# Shaping a nanobody against the loops of signal peptidase I

The surface covered by our nanobody was made mostly of loops on its target, signal peptidase I. It included a glycine-rich stretch, several acidic side chains, and a segment in which neighbouring arginines led into a serine and a tyrosine. Every structure and binding outcome we will discuss was computed, and none was measured.

The target sequence: MRRQLLWTAAAAAAPVLAATALTWARRHFSVVTIAGGSMAPTYQDGDRVLVRRTDVRSLRAGDVVVIEEPRSGDQGGEVARSDVHQPATREWMIKRILALPGEPVPRADVPALATAPGEVVPRGCVVVVGDAGRRSYDSKQAGYFSLDRVLGVAVRPMRAN

The starting nanobody: QVQLVESGGGLVQAGGSLRLSCAASRRDSSILVMAWFRQAPGKEREFVAKIGTKDGKTTYGDSVKGRFTISRDKGKNTVYLQMDSLKPEDTAVYYCAADLDYEWDGSSDELDYWGQGTQVTVSS

Folding the sequences together gives this model.
Amino acid sequence: MRRQLLWTAAAAAAPVLAATALTWARRHFSVVTIAGGSMAPTYQDGDRVLVRRTDVRSLRAGDVVVIEEPRSGDQGGEVARSDVHQPATREWMIKRILALPGEPVPRADVPALATAPGEVVPRGCVVVVGDAGRRSYDSKQAGYFSLDRVLGVAVRPMRAN
Amino acid sequence: QVQLVESGGGLVQAGGSLRLSCAASRRDSSILVMAWFRQAPGKEREFVAKIGTKDGKTTYGDSVKGRFTISRDKGKNTVYLQMDSLKPEDTAVYYCAADLDYEWDGSSDELDYWGQGTQVTVSS
């Protein structure tokens, strides 16, 4: 009797722990498929990448992030906000953070921000670039991206570039 | 491999219009620029127009500014060239091209992908 009670208690705890762990993983991680070559050679088109969802306050310059592409033709318009409700058709970009809110605006490296007002990156904004240089559409052309569009930080394989 | 296929060419009277289409065989998010070139008999290949696949920004060759309009479908790698006020001098084979370098400025014909071309003939 004591043995069966211990085994039934252990058997009941295992599914609860598994469900809790799965729920936690689903809240903290996503898997995305990389579209394009903007982070080559670090990441290639078609790579599947584990993304750790993160608080924007924990982001650091140099982090590789997954971010939603801006909609074509929405350069500064109100229409951009309504399109965030179309998640099944969104394309995800992977880029490296160059500057975060409160950091100096990197005017020399980012032509689209050469005449941006203010000395620092505004709250809610981020400056991102791709490792592939000219083969990357990023802040060099589009200027600031919204931190609201950041999904999280890409988890790199154990082997680096 | 991405293949580009042009369509919409043909014979048209001077002052008329044509719309060319260029379809990619598959979507390729690495393509950052799509462009049109043309080549008339006995002449060098000439830049006509380009469009950025992410931002929709357009650039035109001097000989076609104000008469030609490049555009693309969102969600498809299909590019159009609307050609209005056509002149006999516009007679050429029109080529669709695509490139992975966003900063390509139209000064070179060394793009990553090329179509087979479609003939446009403008009669006087």
């Amino acid at each position: 009797m004591r043995r069966q009670l211990l085994w039934t208690a252990a058997a009941a705890a295992a599914p609860v722990l598994a469900a809790t762990a799965l729920t936690w993983a689903r809240r903290h991680f996503s898997v995305v498929t990389i579209a394009g070559g903007s982070m080559a050679p670090t990441y290639q088109d078609g790579d599947r990448v584990l993304v750790r969802r993160t608080d924007v306050r924990s982001l650091r310059a140099g982090d590789v992030v997954v971010i939603e592409e801006p909609r074509s033709g929405d350069q500064g318009g109100e229409v951009a906000r309504s399109d965030v409700h179309q998640p099944a058709t969104r394309e995800w970009m992977i880029k490296r953070i160059l500057a975060l809110p409160g950091e100096p605006v990197p005017r020399a490296d980012v032509p689209a921000l050469a005449t941006a007002p203010g000395e620092v990156v505004p709250r809610g904004c981020v400056v991102v670039v791709g490792d592939a240089g000219r083969r990357s559409y990023d802040s060099k052309q589009a200027g600031y991206f919204s931190l609201d569009r950041v999904l999280g930080v890409a988890v790199r394989p154990m082997r680096a570039n | 491999q991405v293949q580009l296929v042009e369509s919409g060419g043909g014979l048209v009277q001077a002052g008329g219009s044509l719309r060319l289409s260029c379809a990619a065989s598959r979507r390729d998010s690495s393509i950052l620029v799509m462009a049109w070139f043309r080549q008339a008999p006995g002449k060098e290949r000439e830049f006509v127009a380009k469009i950025g696949t992410k931002d929709g920004k357009t650039t035109y060759g001097d000989s076609v500014k104000g008469r030609f309009t490049i555009s693309r479908d969102k969600g498809k790698n299909t590019v159009y060239l609307q050609m209005d006020s056509l002149k006999p001098e516009d007679t050429a084979v029109y080529y669709c091209a695509a490139d992975l370098d966003y900063e390509w400025d139209g000064s070179s014909d060394e793009l990553d992908y090329w179509g087979q071309g479609t003939q446009v003939t403008v009669s006087s």

Residues were numbered sequentially along each chain, with no antibody numbering scheme. At the outset, the binder's CDR1 lay against target A35, G37, R135 and S136, and its R27 paired with target E91. CDR2 met target E69 and Y137, while CDR3 covered target R134, R135, Y137 and Q141. Each variant was made from the best design so far and compared with it.

## The glycine-rich loop and the patch around target Y137

We began with S30R and K54Y together, and predicted binding improved. In CDR1, S30 had hydrogen-bonded to the backbone of target G37, whereas the longer arginine rested against target G36 and D45. In CDR2, K54 had touched target E69 and Y137, forming a salt bridge with the glutamate. Tyrosine gave up that bridge, kept both neighbours and reached target M93. Broader packing may have helped, but we could not divide the credit. Both substitutions were carried forward.

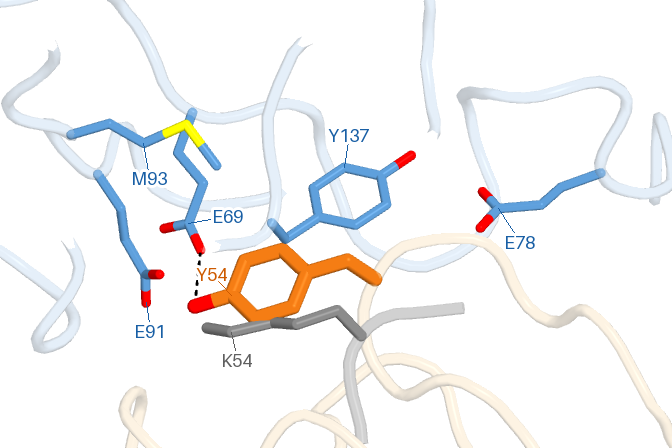
K54Y is shown near target E69, E78, E91, M93 and Y137, with the old side chain gray, the new one orange and the target's residues blue. These views use one predicted model apiece and draw its polar contacts as dashes; the text counts only contacts that most of the models share.

Next came Y54S, which was far inferior by the score. The tyrosine had lain against target E69, M93 and Y137; with serine, the nanobody could not be placed with confidence. A plausible reading was that serine was too short to reach a patch that both lysine and tyrosine had touched. Y54 stayed.

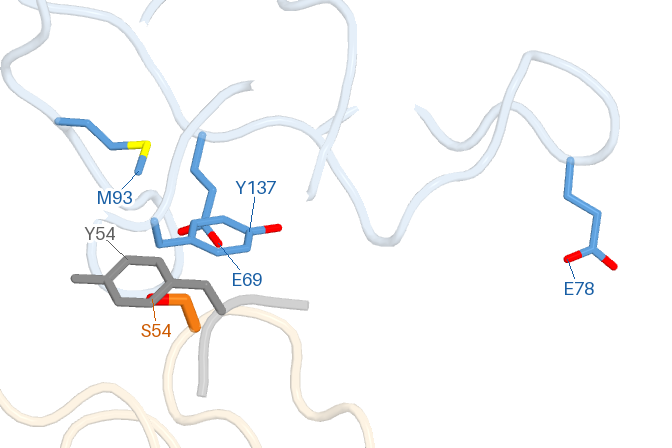
Y54S is shown with target E69, E78, M93 and Y137.

With R30K and D112W, computed binding went down sharply. Binder R30 had been resting on target G36 and D45, and D112 in CDR3 had formed a salt bridge with target R135. Lysine retained a positive charge, while tryptophan replaced a negative one with a bulky ring. Losing the bridge was one possible cause, but no reliable pose emerged and either substitution could have been responsible. Neither was kept.

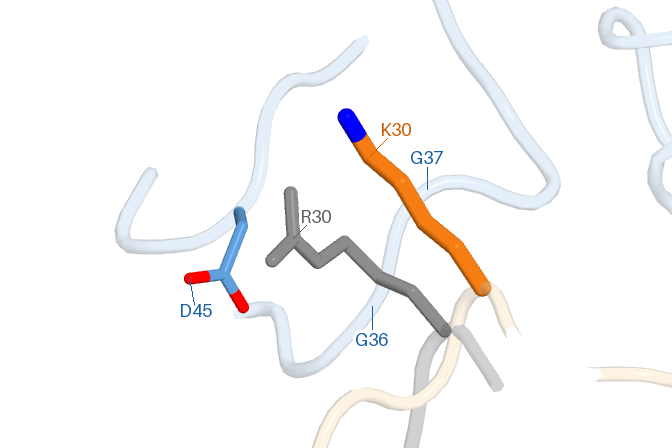
R30K is shown beside target G36, G37 and D45.

## CDR3 and the target's arginine pair

The variant carrying L111V came out ahead in the prediction. Neither leucine nor valine at this CDR3 position made lasting contact with the target, so the contacts did not explain the gain. The smaller, beta-branched side chain might have influenced the shape of the loop, though that was conjecture. V111 became part of the best design so far.

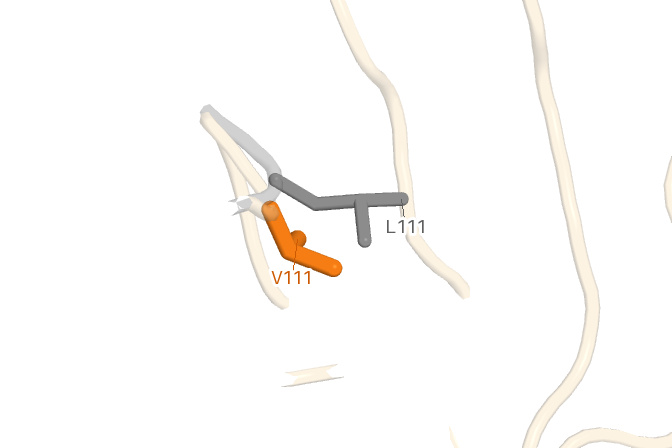
L111V is shown with no target residue close enough to be drawn.

Y102H, also in CDR3, reduced predicted binding. Like tyrosine, histidine made a backbone-to-backbone hydrogen bond with target R134 and sat against target Y137 and Q141. Binder Y54 even gained a hydrogen bond to target E69, and binder E103 a salt bridge with target R134. Nothing in those contacts accounted for the decline; perhaps the smaller, more polar ring filled the same site less well. The tyrosine was retained.

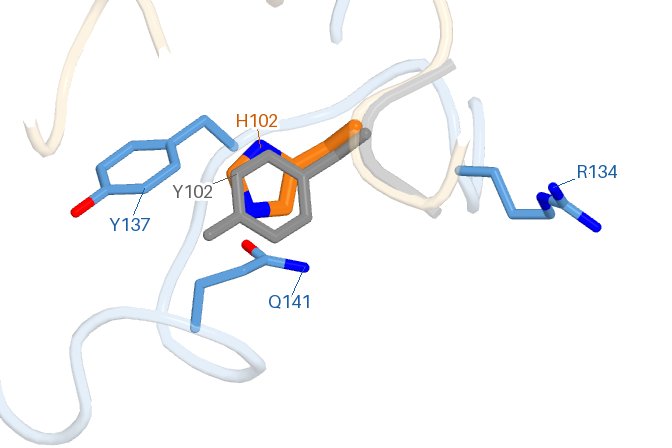
Y102H is shown with target R134, Y137 and Q141.

One position earlier, D101I left predicted binding essentially unchanged. Aspartate had formed a salt bridge with target R134, whereas isoleucine lay against both R134 and R135. Arginine has a hydrocarbon stem as well as a charged tip, so either kind of partner made chemical sense. Elsewhere, binder E110 picked up a bridge to target R134, binder L32 reached target Y137, and binder E103 exchanged its packing on target R134 for a hydrogen bond to Q141. Gains and losses apparently balanced, and the variant was not adopted.

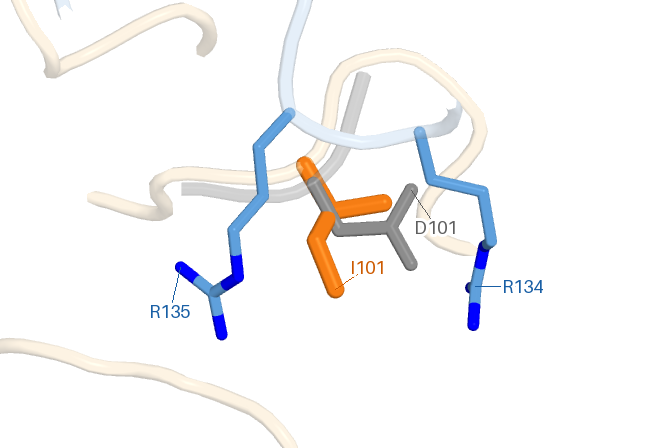
D101I is shown beside target R134 and R135.

## CDR1 and its neighbours at the interface

Pairing S29N with L32M gave a design expected to be a much weaker binder. Binder S29 had touched target A35, and L32 had fitted against target R135 and S136. Asparagine added polar bulk, and methionine replaced a branched side chain with a flexible one. Either might have disturbed a close fit, but the modelled placement was too uncertain to tell us. Both were discarded.

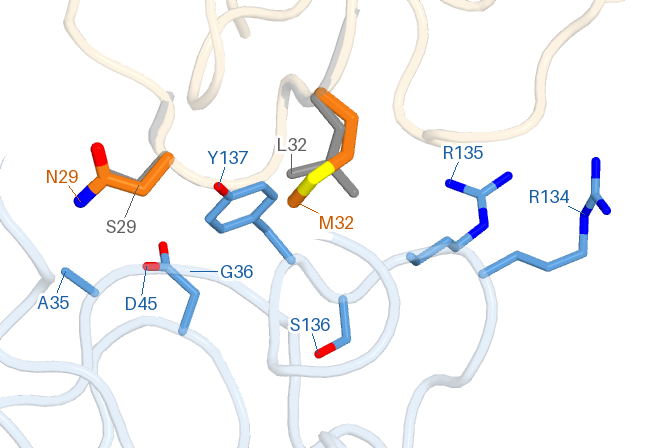
L32M and S29N are shown with target A35, G36, D45 and R134 through Y137.

R30S combined with Y54Q came out about level in the prediction. Serine gave up the arginine's packing on target G36 and D45 and recovered the hydrogen bond to the G37 backbone, while binder S29 gained a backbone hydrogen bond to target D45. Glutamine lost contact with target E69 but still reached Y137. The new hydrogen bonds may have made up for the lost packing. The best design so far kept R30 and Y54.

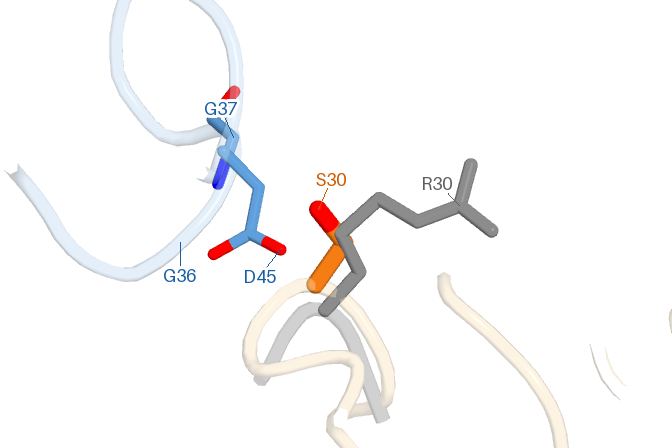
R30S is shown near target G36, G37 and D45.

When L32Y was combined with L100Q, predicted binding was greatly reduced. These leucines, in CDR1 and CDR3, had both leaned on target R135, with L32 also touching S136. The variant had no dependable pose to inspect. A larger ring and a polar amide could have spoiled the nonpolar packing around that arginine, although their effects were not separated. Both leucines remained.

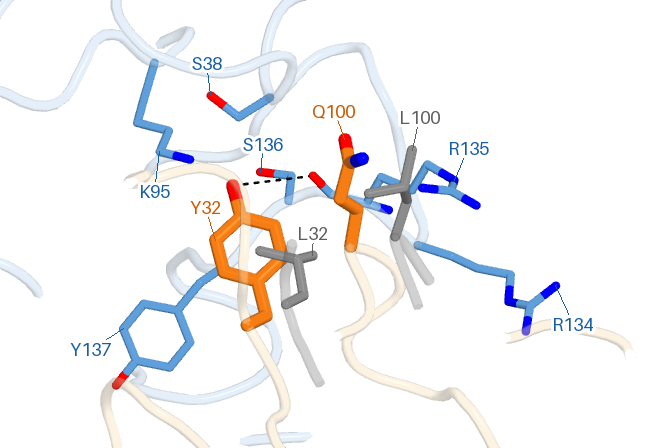
L32Y and L100Q are shown with target S38, K95 and R134 through Y137.

## The surface from target R134 to Q141

The next variant joined D101I to E103W and was superior by the score. Isoleucine again traded the salt bridge with target R134 for packing on R134 and R135. Binder E103 had touched target R134, yet the tryptophan replacing it made no persistent target contact. Instead its neighbour, binder W104, settled against target P111, K140 and Q141.

Because D101I alone had made little difference in this same background, the gain pointed to E103W, by itself or in cooperation with isoleucine. It may have acted indirectly, rearranging CDR3 so that W104 could reach the target. Both substitutions were carried forward.

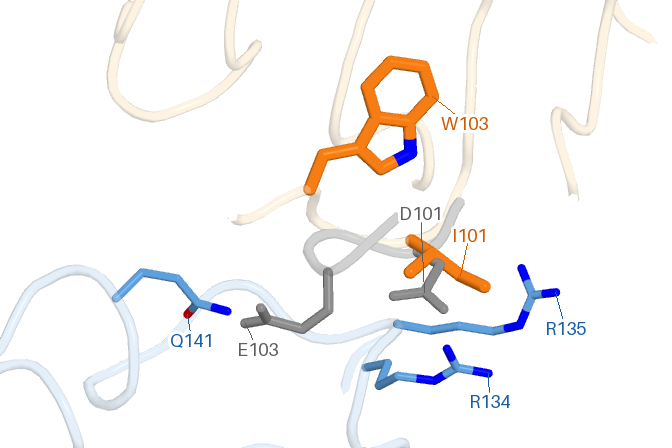
D101I and E103W are shown with target R134, R135 and Q141.

D55E together with Y102D came out far behind in the prediction. Binder D55 and Y102 had both touched target Y137, and Y102 had also met Q141 and the backbone of R134. No trustworthy arrangement was found for the variant. Replacing an aromatic ring with a small acid plausibly cost packing, but the longer side chain at 55 could also have contributed. The pair was set aside.

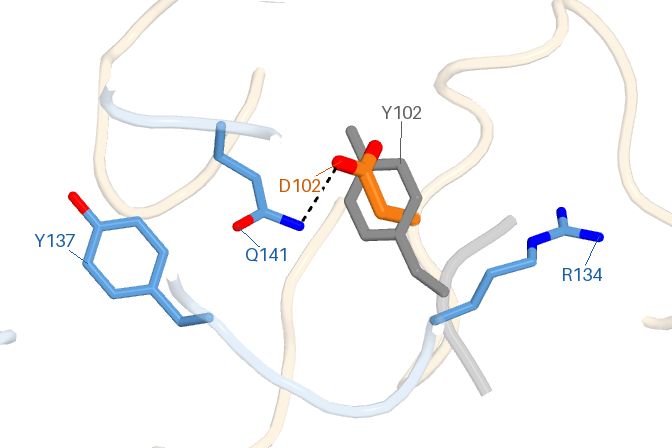
Y102D is shown beside target R134, Y137 and Q141.

For Y54F with Y102L, computed binding fell steeply. Binder Y54 had rested on target E69 and Y137, and Y102 on target Y137 and Q141. Phenylalanine removed a hydroxyl, and leucine removed both hydroxyl and ring. The new contacts could not be assigned reliably, but hydrophobicity alone seemed insufficient at one or both positions. Both tyrosines were kept.

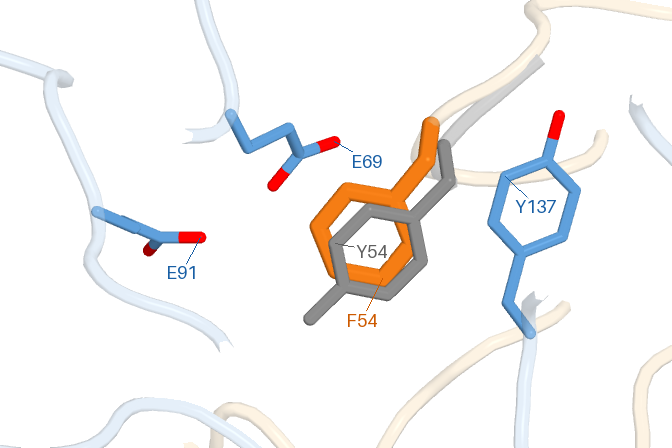
Y54F is shown with target E69, E91 and Y137, the variant laid onto the earlier design's pose.

The combination of D28N and Y102K was markedly inferior by the score. Binder D28 had sat close to the like charge of target D45, a possible repulsion that asparagine would remove. Lysine, however, put a flexible, charged chain where a ring had met target Y137 and Q141. With no convincing pose and both substitutions made at once, we could not judge the value of neutralising D28. Neither went forward.

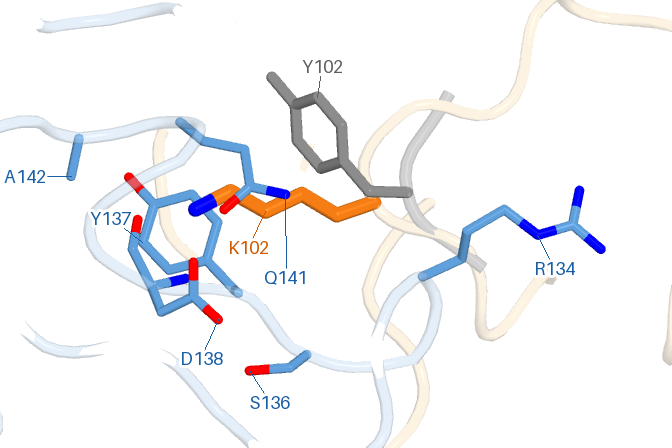
Y102K is shown with target R134, S136, Y137, D138, Q141 and A142.

## The contacts near target D45 and E69

R30S was then made alone, and predicted binding was much reduced. Where arginine had packed against target G36 and D45, serine only grazed G36 and G37, and the nanobody shifted. Binder Y102 lost its backbone hydrogen bond with target R134, and W104 lost contact with target P111. Binder D28 moved away from target D45 and E110 gained a salt bridge with target R134, evidently without making up the difference.

Recall that serine had been tolerated here alongside Y54Q, before positions 101 and 103 changed, and had then hydrogen-bonded to target G37. Position 30 therefore seemed to need a firm hold on this loop, which serine supplied only in some backgrounds. R30 stayed.

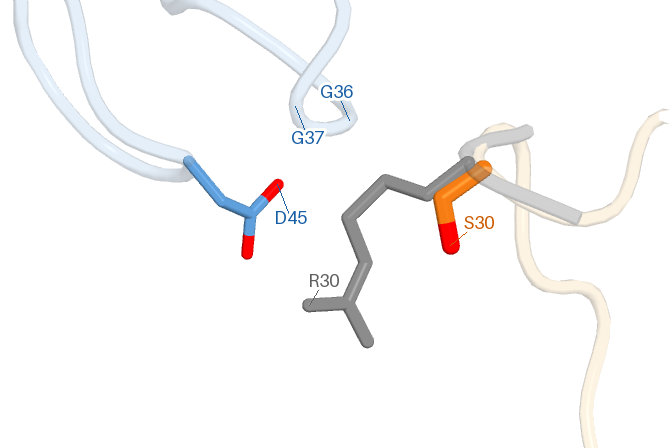
R30S is shown with target G36, G37 and D45.

With Y54W, the nanobody was expected to be a weaker binder. Tyrosine had touched target E69 and Y137; tryptophan kept Y137, lost E69 and spread onto target A35, P70 and M93. Framework residue K74 of the binder also gained a salt bridge with target E91. The wider contact did not explain the decline, though the larger ring may have fitted less comfortably. Y54 was retained.

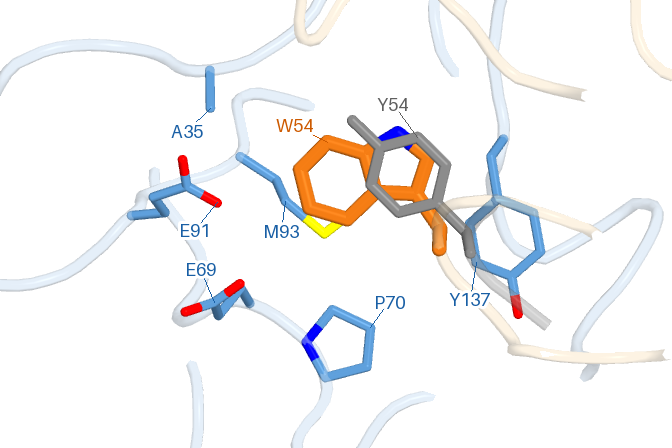
Y54W is shown among target A35, E69, P70, E91, M93 and Y137.

## The interface as a whole

The best design overall carried S30R, K54Y, D101I, E103W and L111V. It came out far ahead of the starting nanobody in the prediction, and its interface was modelled with moderate confidence.

The final sequence: QVQLVESGGGLVQAGGSLRLSCAASRRDSRILVMAWFRQAPGKEREFVAKIGTYDGKTTYGDSVKGRFTISRDKGKNTVYLQMDSLKPEDTAVYYCAADLIYWWDGSSDEVDYWGQGTQVTVSS

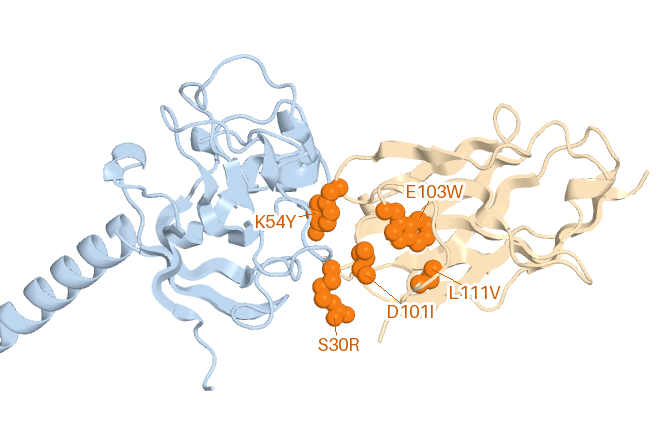
The whole final complex is shown with the target pale blue, the binder pale orange and the side chains that differ from the start as orange spheres.

So what did this target want from a binder? The predictions favored nonpolar side chains around target R134 and R135, supplied by binder L32, L100 and I101, with acidic D112 pairing with R135. Aspartate had served about as well at 101 when compared directly, and the other positions were changed only in pairs. Against target Y137, they favored tyrosines at binder positions 54 and 102. At the edges, they favored arginine at binder position 30, against target G36 and D45, and a CDR3 that brought the W104 ring onto target P111, K140 and Q141. Binder W103 and V111 appeared to help without steadily touching the target themselves.

The predictions argued against serine or tryptophan at 54, against shortening R30 in the final background, and against replacing both leucines around target R135 with larger or more polar residues. Most consistently, they favored keeping binder Y102: every variant that replaced it fell behind, although only histidine was tested alone.